# A helical minibinder on a DUF4468 domain-containing protein

The binder covers a patch of loops, short helices and strands on its target, a DUF4468 domain-containing protein. Aliphatic and aromatic side chains make up much of this surface, with charged groups alongside.

Target sequence: MKRIMLLVLFMPLMGLSQIKTVPAPVKKNPIKKQLMDSVLFKGVNKLLIENDKSVNQNLFLLQTALVNRGYQVSINRKLFRISTKDSIIEGGRAAYVFNGQINANSIELSGKYNLKAVTSILGESDHIFKYDIEYSGAEKALSKKLFALLMEIANDIHGKKIYIDETRKKRGTIF

Starting binder, 65 residues: SNEEIRRLIQEFIRSKRRLLEIKDLFTPKVKRDVARVIQRVKDIADRHGFRDESRALGDLIAELQ

The predicted pose of the binder on its target:
């Protein structure tokens, strides 16, 4: 029951993998996946989308991409920031949020996750096991899974897509 | 008392092995943070001369890598 409920609660993930094991035509839409315009590297923790849209158009585009994937969003219109409500993953053992900074001609996407099960098992404060979503770790690492979801949101939005390591102020080489 | 502290460390070792069930989710940074927490308990065991418990905590740290 709990595993089934968690799959339902991951509507965006289920939507992305509604044909999980199938080499479905939906997963083989190369146009959306070919919109990444820079070289991926270990430690990427932000996706920059550069386009020709106004700040209000970009706000609508990101809001639409997130809502279409089942996320509840909170918008700060003074700062032009979008955040998602916590999404529960791994059977309740983890939670994550996505964040977007909206500008004229660009959107910056990033996220954070909290390893709630580790916090609970070790009896530590939640902030100790809260991390940036980044391209790091082995294949099954939660951060890599969540980074892939962030990339899929970016692919819903038209624009030049650039990998960023905000911590080291590094960009992936642009094609 | 020493014996009370030892018993608490033994219980910690038993209960924290559950981390091994989810270690595949960890990045290297998470592994280091978890190891740091467990190391604090190992330091207590070392200060009290609890050699078996210290070894078991060291083994747990190694298994989480």
């Amino acid at each position: 029951m709990k595993r089934i409920m968690l799959l339902v609660l991951f509507m965006p993930l289920m939507g992305l993998s509604q044909i999980k094991t199938v080499p479905a035509p939906v997963k083989k839409n190369p146009i959306k996946k070919q919109l990444m315009d820079s070289v991926l590297f270990k430690g990427v923790n932000k996706l920059l989308i550069e386009n020709d849209k106004s700040v209000n158009q970009n706000l609508f585009l990101l809001q639409t991409a997130l809502v279409n994937r089942g996320y509840q969003v909170s918008i700060n219109r003074k700062l032009f920031r979008i955040s998602t409500k916590d999404s529960i993953i791994e059977g309740g053992r983890a939670a994550y949020v996505f964040n977007g900074q909206i500008n004229a001609n660009s959107i910056e996407l990033s996220g954070k996750y909290n390893l709630k099960a580790v916090t609970s098992i070790l009896g530590e404060s939640d902030h100790i096991f809260k991390y940036d979503i980044e391209y790091s770790g082995a294949e099954k690492a939660l951060s890599k899974k969540l980074f892939a979801l962030l990339m899929e949101i970016a692919n819903d939005i038209h624009g030049k897509k650039i990998y960023i390591d905000e911590t080291r102020k590094k960009r992936g080489t642009i094609f | 008392s020493n014996e009370e502290i030892r018993r608490l460390i033994q219980e910690f070792i038993r209960s924290k092995r559950r981390l091994l069930e989810i270690k595949d989710l960890f990045t290297p940074k998470v592994k280091r943070d978890v190891a740091r927490v467990i190391q604090r308990v190992k330091d207590i065991a070392d200060r009290h001369g609890f050699r078996d418990e210290s070894r078991a905590l060291g083994d747990l740290i190694a298994e989480l890598q």

At the start, the binder's helix 1 lies against the target's Val118, Ile121 and Leu122 and runs past Arg93 and Glu90. A loop leads into helix 2, which faces target residues including Phe129 and Tyr131. All structures and outcomes here are computed predictions, untested by experiment. Each trial alters the parent sequence, meaning the best design so far.

## From the target's Tyr131 to Arg93

Trial 1 changes the binder's Val30 to Glu in helix 2, and the modelled interface deteriorates sharply. Valine rests against the target's Leu115 and Tyr131. Glutamate keeps these neighbours and adds a hydrogen bond to Tyr113, but helix 1 loses contact with Arg93 and Glu90. Burying a carboxylate probably costs more than the new bond returns.

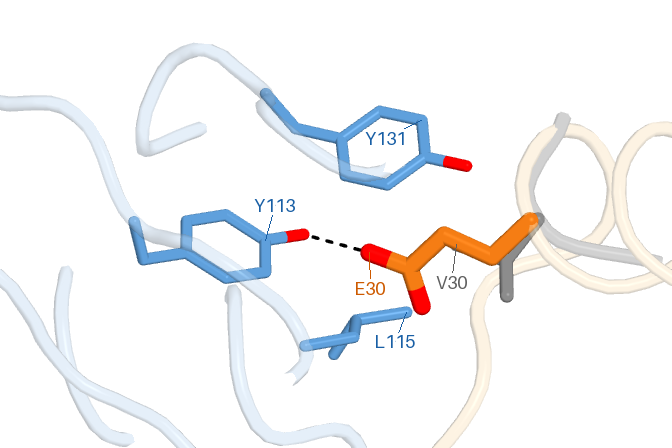
Val30 to Glu, with the old side chain gray, the new one orange, and target residues Tyr113, Leu115 and Tyr131 blue. Here and below, any dashes link polar atoms that lie close in one sampled model; the text follows the consensus of the predictions, so the two can differ.

Trial 2 combines Ile22 to Tyr, Val34 to Ile and Val37 to His, and scores far below the parent sequence. In the parent, Ile22 meets the target's Arg93, and both helix 2 valines touch its Leu122. The variant cannot be placed reliably. The larger side chains may crowd the interface, but their effects cannot be separated.

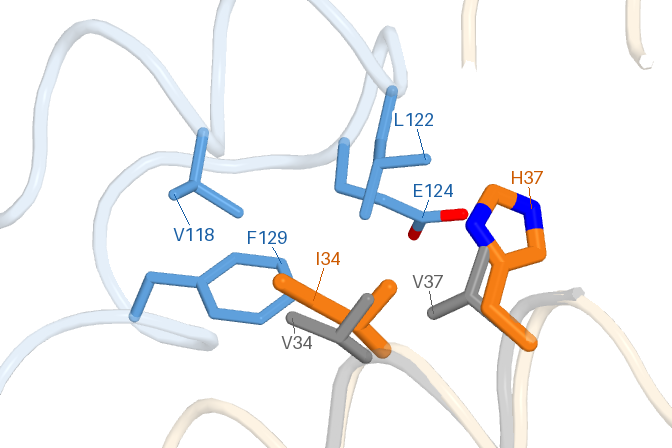
Val37 to His and Val34 to Ile, overlaid on the parent's pose near target Val118, Leu122, Glu124 and Phe129.

Trial 3, Ile5 to Phe, leaves predicted binding about the same. Neither side chain, early in helix 1, makes a lasting contact with the target, so the ring presumably has little to act on. Ile5 stays.

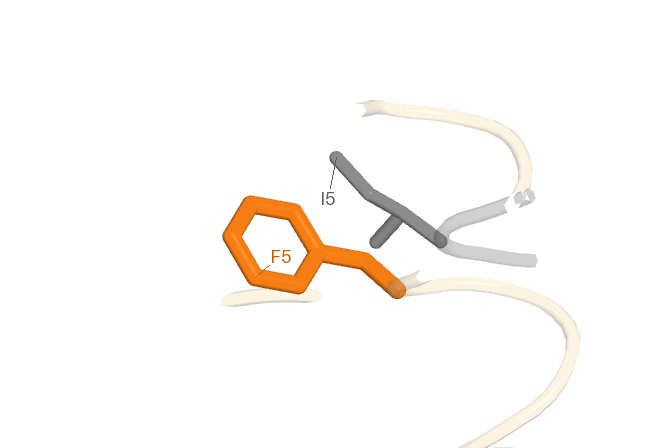
Ile5 to Phe, with no target residue near enough to draw.

Trial 4 changes Ile22 to Glu and is predicted to bind much worse. An acid might seem a natural partner for the target's Arg93, yet no dependable binding arrangement emerges. Isoleucine may supply nonpolar packing against the arginine that glutamate cannot replace.

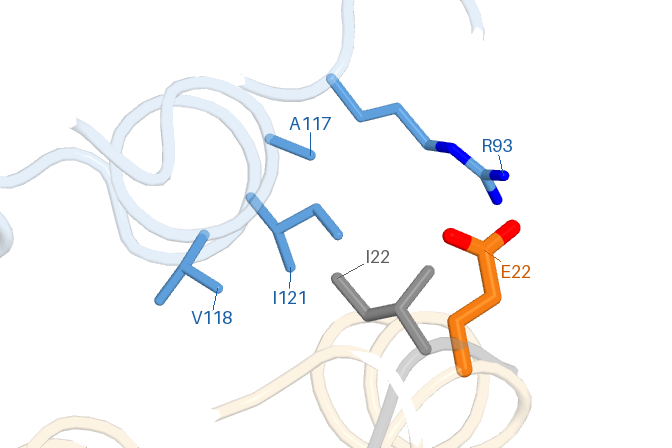
Ile22 to Glu, overlaid on the parent's pose near target Arg93, Ala117, Val118 and Ile121.

## The target's stretch from Leu115 to Leu122

Trial 5 changes Leu8 to Lys in helix 1, and the modelled interface improves. Leucine has no stable target contact, whereas lysine lies against Ile121, plausibly through its methylene chain. The binder also shifts: its Ile9, Glu11 and Phe12 reach the target's Ile121, Val118 and Thr119 respectively, while its Lys16 leaves Ile121 and Leu122. The gain may owe as much to this repositioning as to the lysine's own contact. The variant becomes the parent sequence.

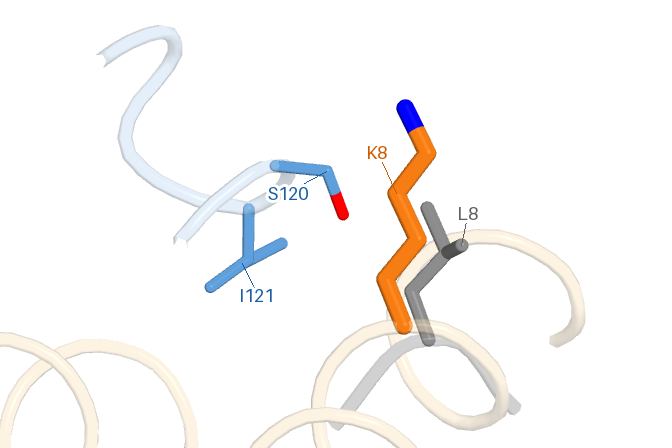
Leu8 to Lys beside target Ser120 and Ile121, with the old binder overlaid on the new pose.

Trial 6, Val41 to Ile in helix 2, scores below the parent sequence. Valine touches the target's Ile121 and Leu122, but isoleucine keeps only Ile121, and the contacts just gained by binder residues 9, 11 and 12 disappear. The extra carbon may disturb how the binder sits.

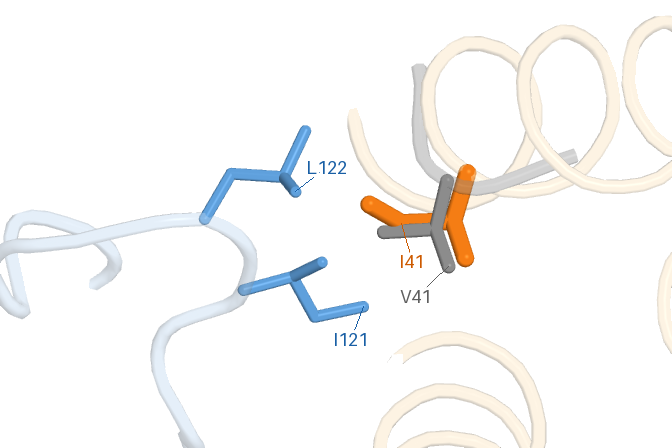
Val41 to Ile beside target Ile121 and Leu122.

Trial 7 makes the substitutions Glu11 to Ala, Leu19 to Lys and Phe26 to Ile, and is predicted to bind far worse. In the parent, Glu11 touches the target's Val118, while Leu19 and the loop residue Phe26 share its Leu115. The variant has no trustworthy placement. Adding a charge and removing a ring around Leu115 is a plausible cause, though no substitution is tested alone.

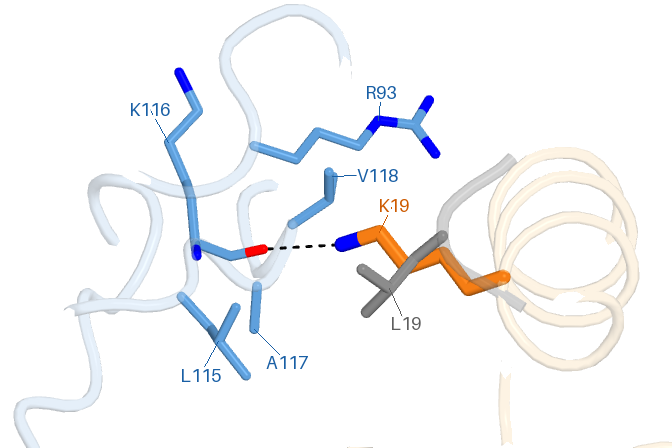
Leu19 to Lys near target Arg93, Leu115, Lys116, Ala117 and Val118.

Trial 8 brings together Lys16 to Phe, Val37 to Ala and Val41 to Ile, and scores above the parent sequence. Position 16 trades a hydrogen bond to the target's Val118 backbone for packing against Ala117, Thr119 and Phe129. The smaller Ala37 keeps the target's Phe129 but gives up Ile128, and Ile41 now reaches both Ile121 and Leu122. Since Val41 to Ile alone is unfavorable in trial 6, its companions seem to accommodate or outweigh it. All three substitutions join Lys8 in the parent sequence.

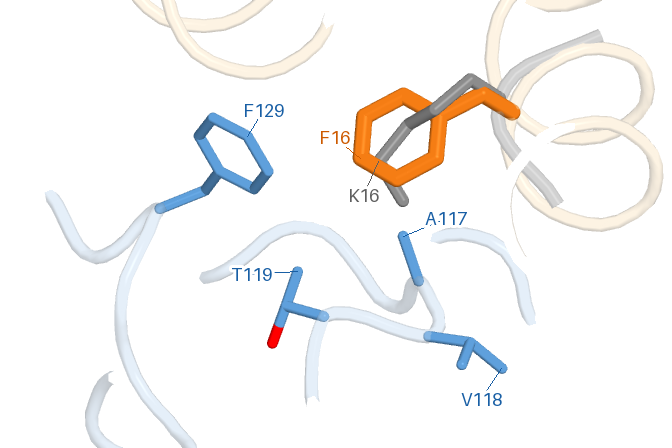
Lys16 to Phe among target Ala117, Val118, Thr119 and Phe129.

## Along the binder's helix 1

In trial 9, Ile22 to Gln, the modelled interface deteriorates greatly. Glutamine preserves isoleucine's contacts with the target's Glu90 and Arg93 and adds a hydrogen bond to the Glu90 backbone. However, the binder's Arg18 loses its hydrogen bonds to Gly91 and Arg93, and its Leu19 leaves Leu115. Together with trial 4, this suggests that a nonpolar residue at 22 helps seat its neighbours.

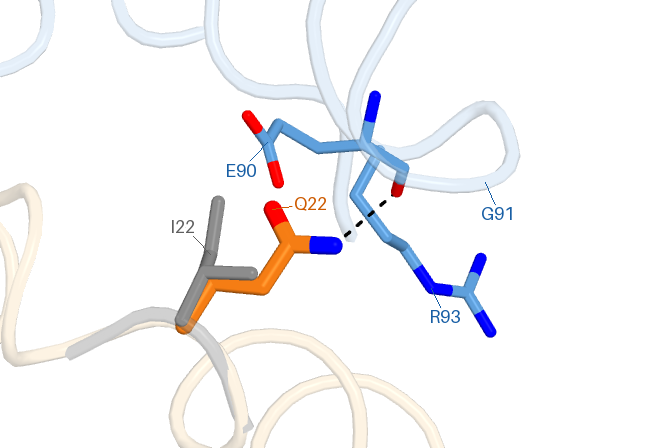
Ile22 to Gln beside target Glu90, Gly91 and Arg93.

Trial 10 changes Phe16 to Met and scores level with the parent sequence. Methionine retains the target's Ala117 but not Thr119 or Phe129, so the ring's wider reach appears dispensable when another hydrophobic residue takes its place. Phe16 is retained.

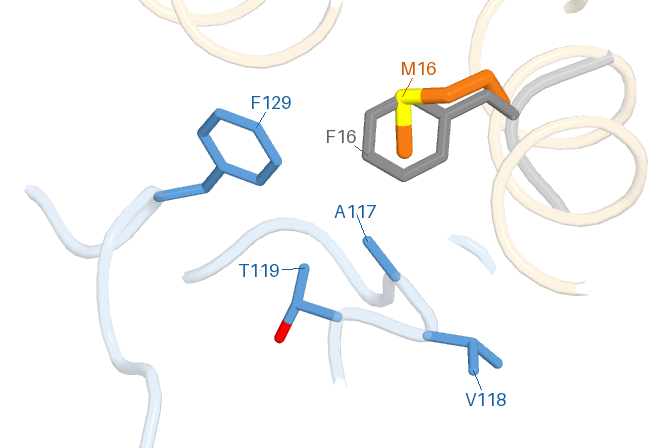
Phe16 to Met near target Ala117, Val118, Thr119 and Phe129.

With Ile5 to Trp in trial 11, predicted binding is essentially unchanged. Isoleucine only grazes the target's Ile121, and tryptophan rests against it. As in trial 3, a ring at this seemingly peripheral position brings no clear benefit, and it is not adopted.

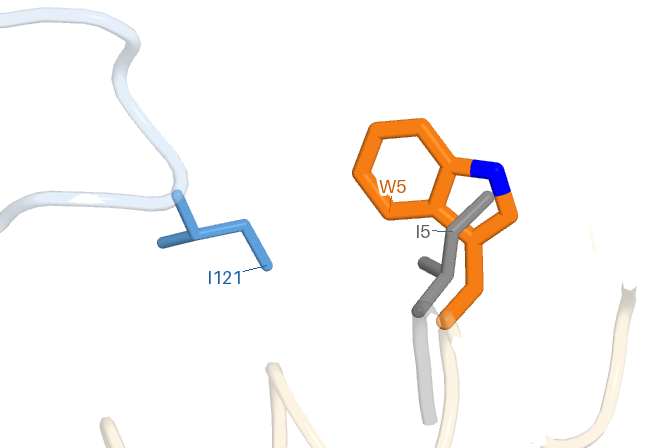
Ile5 to Trp beside target Ile121.

## The target's Phe129 and Tyr131

Trial 12, Asp33 to Ile in helix 2, is predicted to bind much worse. Aspartate lies against the target's Phe129 and Tyr131 and hydrogen-bonds to the tyrosine. With isoleucine, the binder's position becomes uncertain. Although aromatic neighbours might seem to invite a hydrophobic residue, the polar bond probably helps locate the helix.

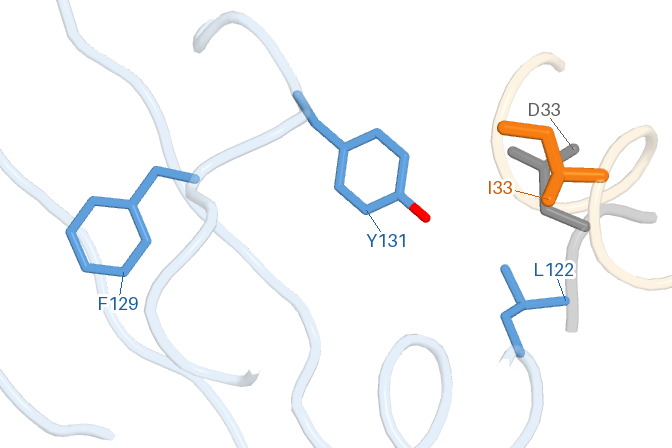
Asp33 to Ile near target Leu122, Phe129 and Tyr131.

Trial 13 combines Ile9 to Tyr, Val30 to Ser and Asp33 to Tyr, scoring far below the parent sequence. Tyr9 makes fuller contact with the target's Ile121 than isoleucine does, and Ser30, like valine, touches Tyr131. Tyr33 also touches Tyr131 but lacks aspartate's hydrogen bond and its Phe129 contact. That loss agrees with trial 12, although a polar residue at 30 may also contribute, as in trial 1.

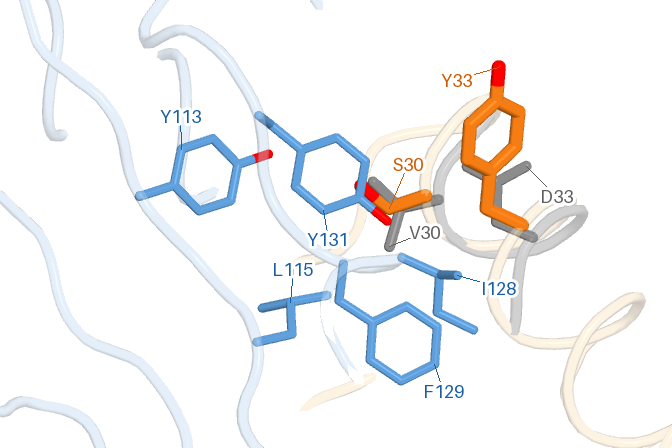
Asp33 to Tyr and Val30 to Ser near target Tyr113, Leu115, Ile128, Phe129 and Tyr131.

## Around the target's Val118 and Leu122

Trial 14 introduces Ser15 to Ile, Arg18 to Met and Thr27 to Ser, and the modelled interface deteriorates markedly. In helix 1, Ser15 hydrogen-bonds to the target's Val118 backbone, whereas isoleucine simply touches Ala117. Met18 keeps the main-chain bond to the target's Arg93 but loses arginine's packing there and its bond to the Gly91 backbone. In the binder's loop, position 27 loses only glancing contacts. The missing hydrogen bonds probably outweigh any relief of repulsion between the arginines, though the substitutions are not separated.

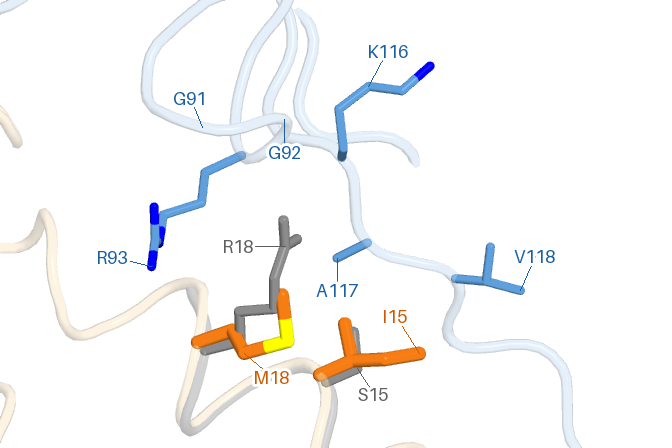
Arg18 to Met and Ser15 to Ile near target Gly91 through Arg93 and Lys116 through Val118.

Trial 15, Arg40 to Lys in helix 2, scores about the same as the parent sequence. Arginine leans on the target's Leu122, while lysine finds no persistent partner, which suggests that this contact adds little. Arg40 remains.

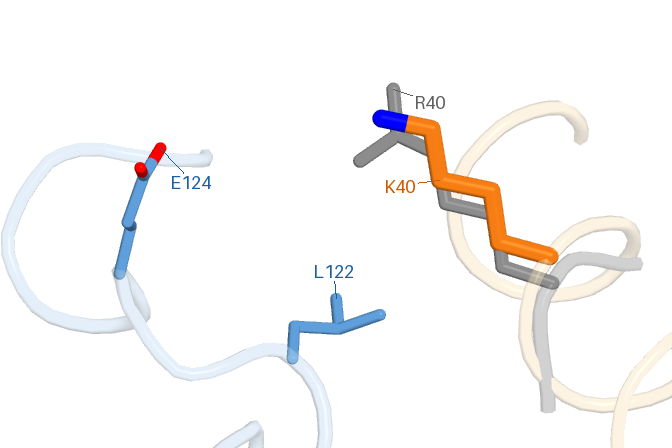
Arg40 to Lys near target Leu122 and Glu124.

Trial 16 joins Ile5 to Leu, Ser15 to Phe and Arg40 to Trp, and is predicted to bind far worse. Position 5 still only brushes the target's Ile121, and position 40 still meets Leu122. Phe15 touches the target's Thr119 but gives up serine's packing and hydrogen bond at Val118. As trial 14 loses the same bond, position 15 is the likeliest cause, though it is never changed alone.

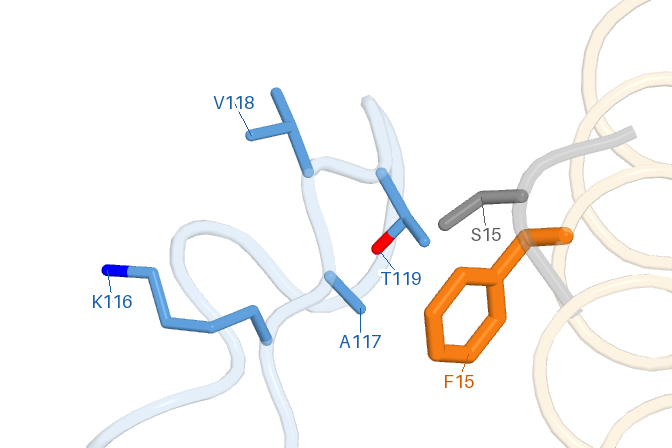
Ser15 to Phe near target Lys116, Ala117, Val118 and Thr119.

## The whole interface

The best design comes from trial 8. It carries Leu8 to Lys, Lys16 to Phe, Val37 to Ala and Val41 to Ile, and is predicted to bind far better than the start, with a confidently modelled interface.

Final binder: SNEEIRRKIQEFIRSFRRLLEIKDLFTPKVKRDVARAIQRIKDIADRHGFRDESRALGDLIAELQ

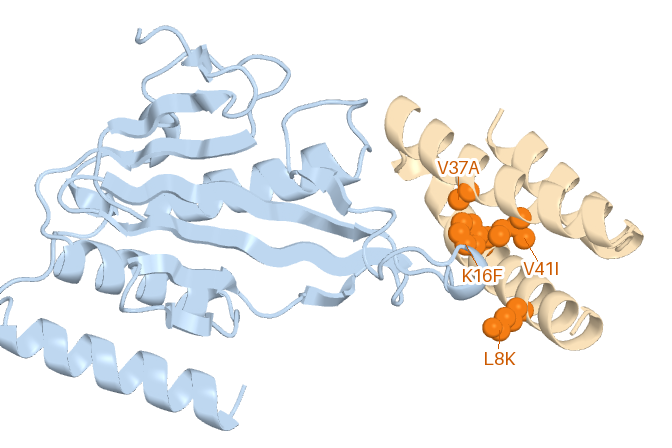
The final complex, with the target pale blue, the binder pale orange, and side chains that differ from the start as orange spheres.

The predictions favor a binder that covers the target's Leu115 to Leu122 stretch and its aromatic neighbours with largely nonpolar side chains. Binder residues Leu19 and Phe26 cover Leu115, Val30 meets Tyr131, and Val34 and Ala37 meet Phe129. Lysine is preferred to leucine at position 8, and Phe or Met serves at 16. Isoleucine is favored at 22, beside the target's Glu90 and Arg93, while Ile41 has support only alongside the changes at 16 and 37.

They also favor keeping the binder's well-placed polar groups: a small hydroxyl at 15 for the target's Val118 backbone, arginine at 18 for the Gly91 backbone, and aspartate at 33 for Tyr131. Of these, only Asp33 is tested alone. The modelled results argue against polar residues at 22 or 30, even when they add a hydrogen bond, and against bulky replacements at 15 or 33. They show little to gain from a ring at 5 or from exchanging basic residues at 40.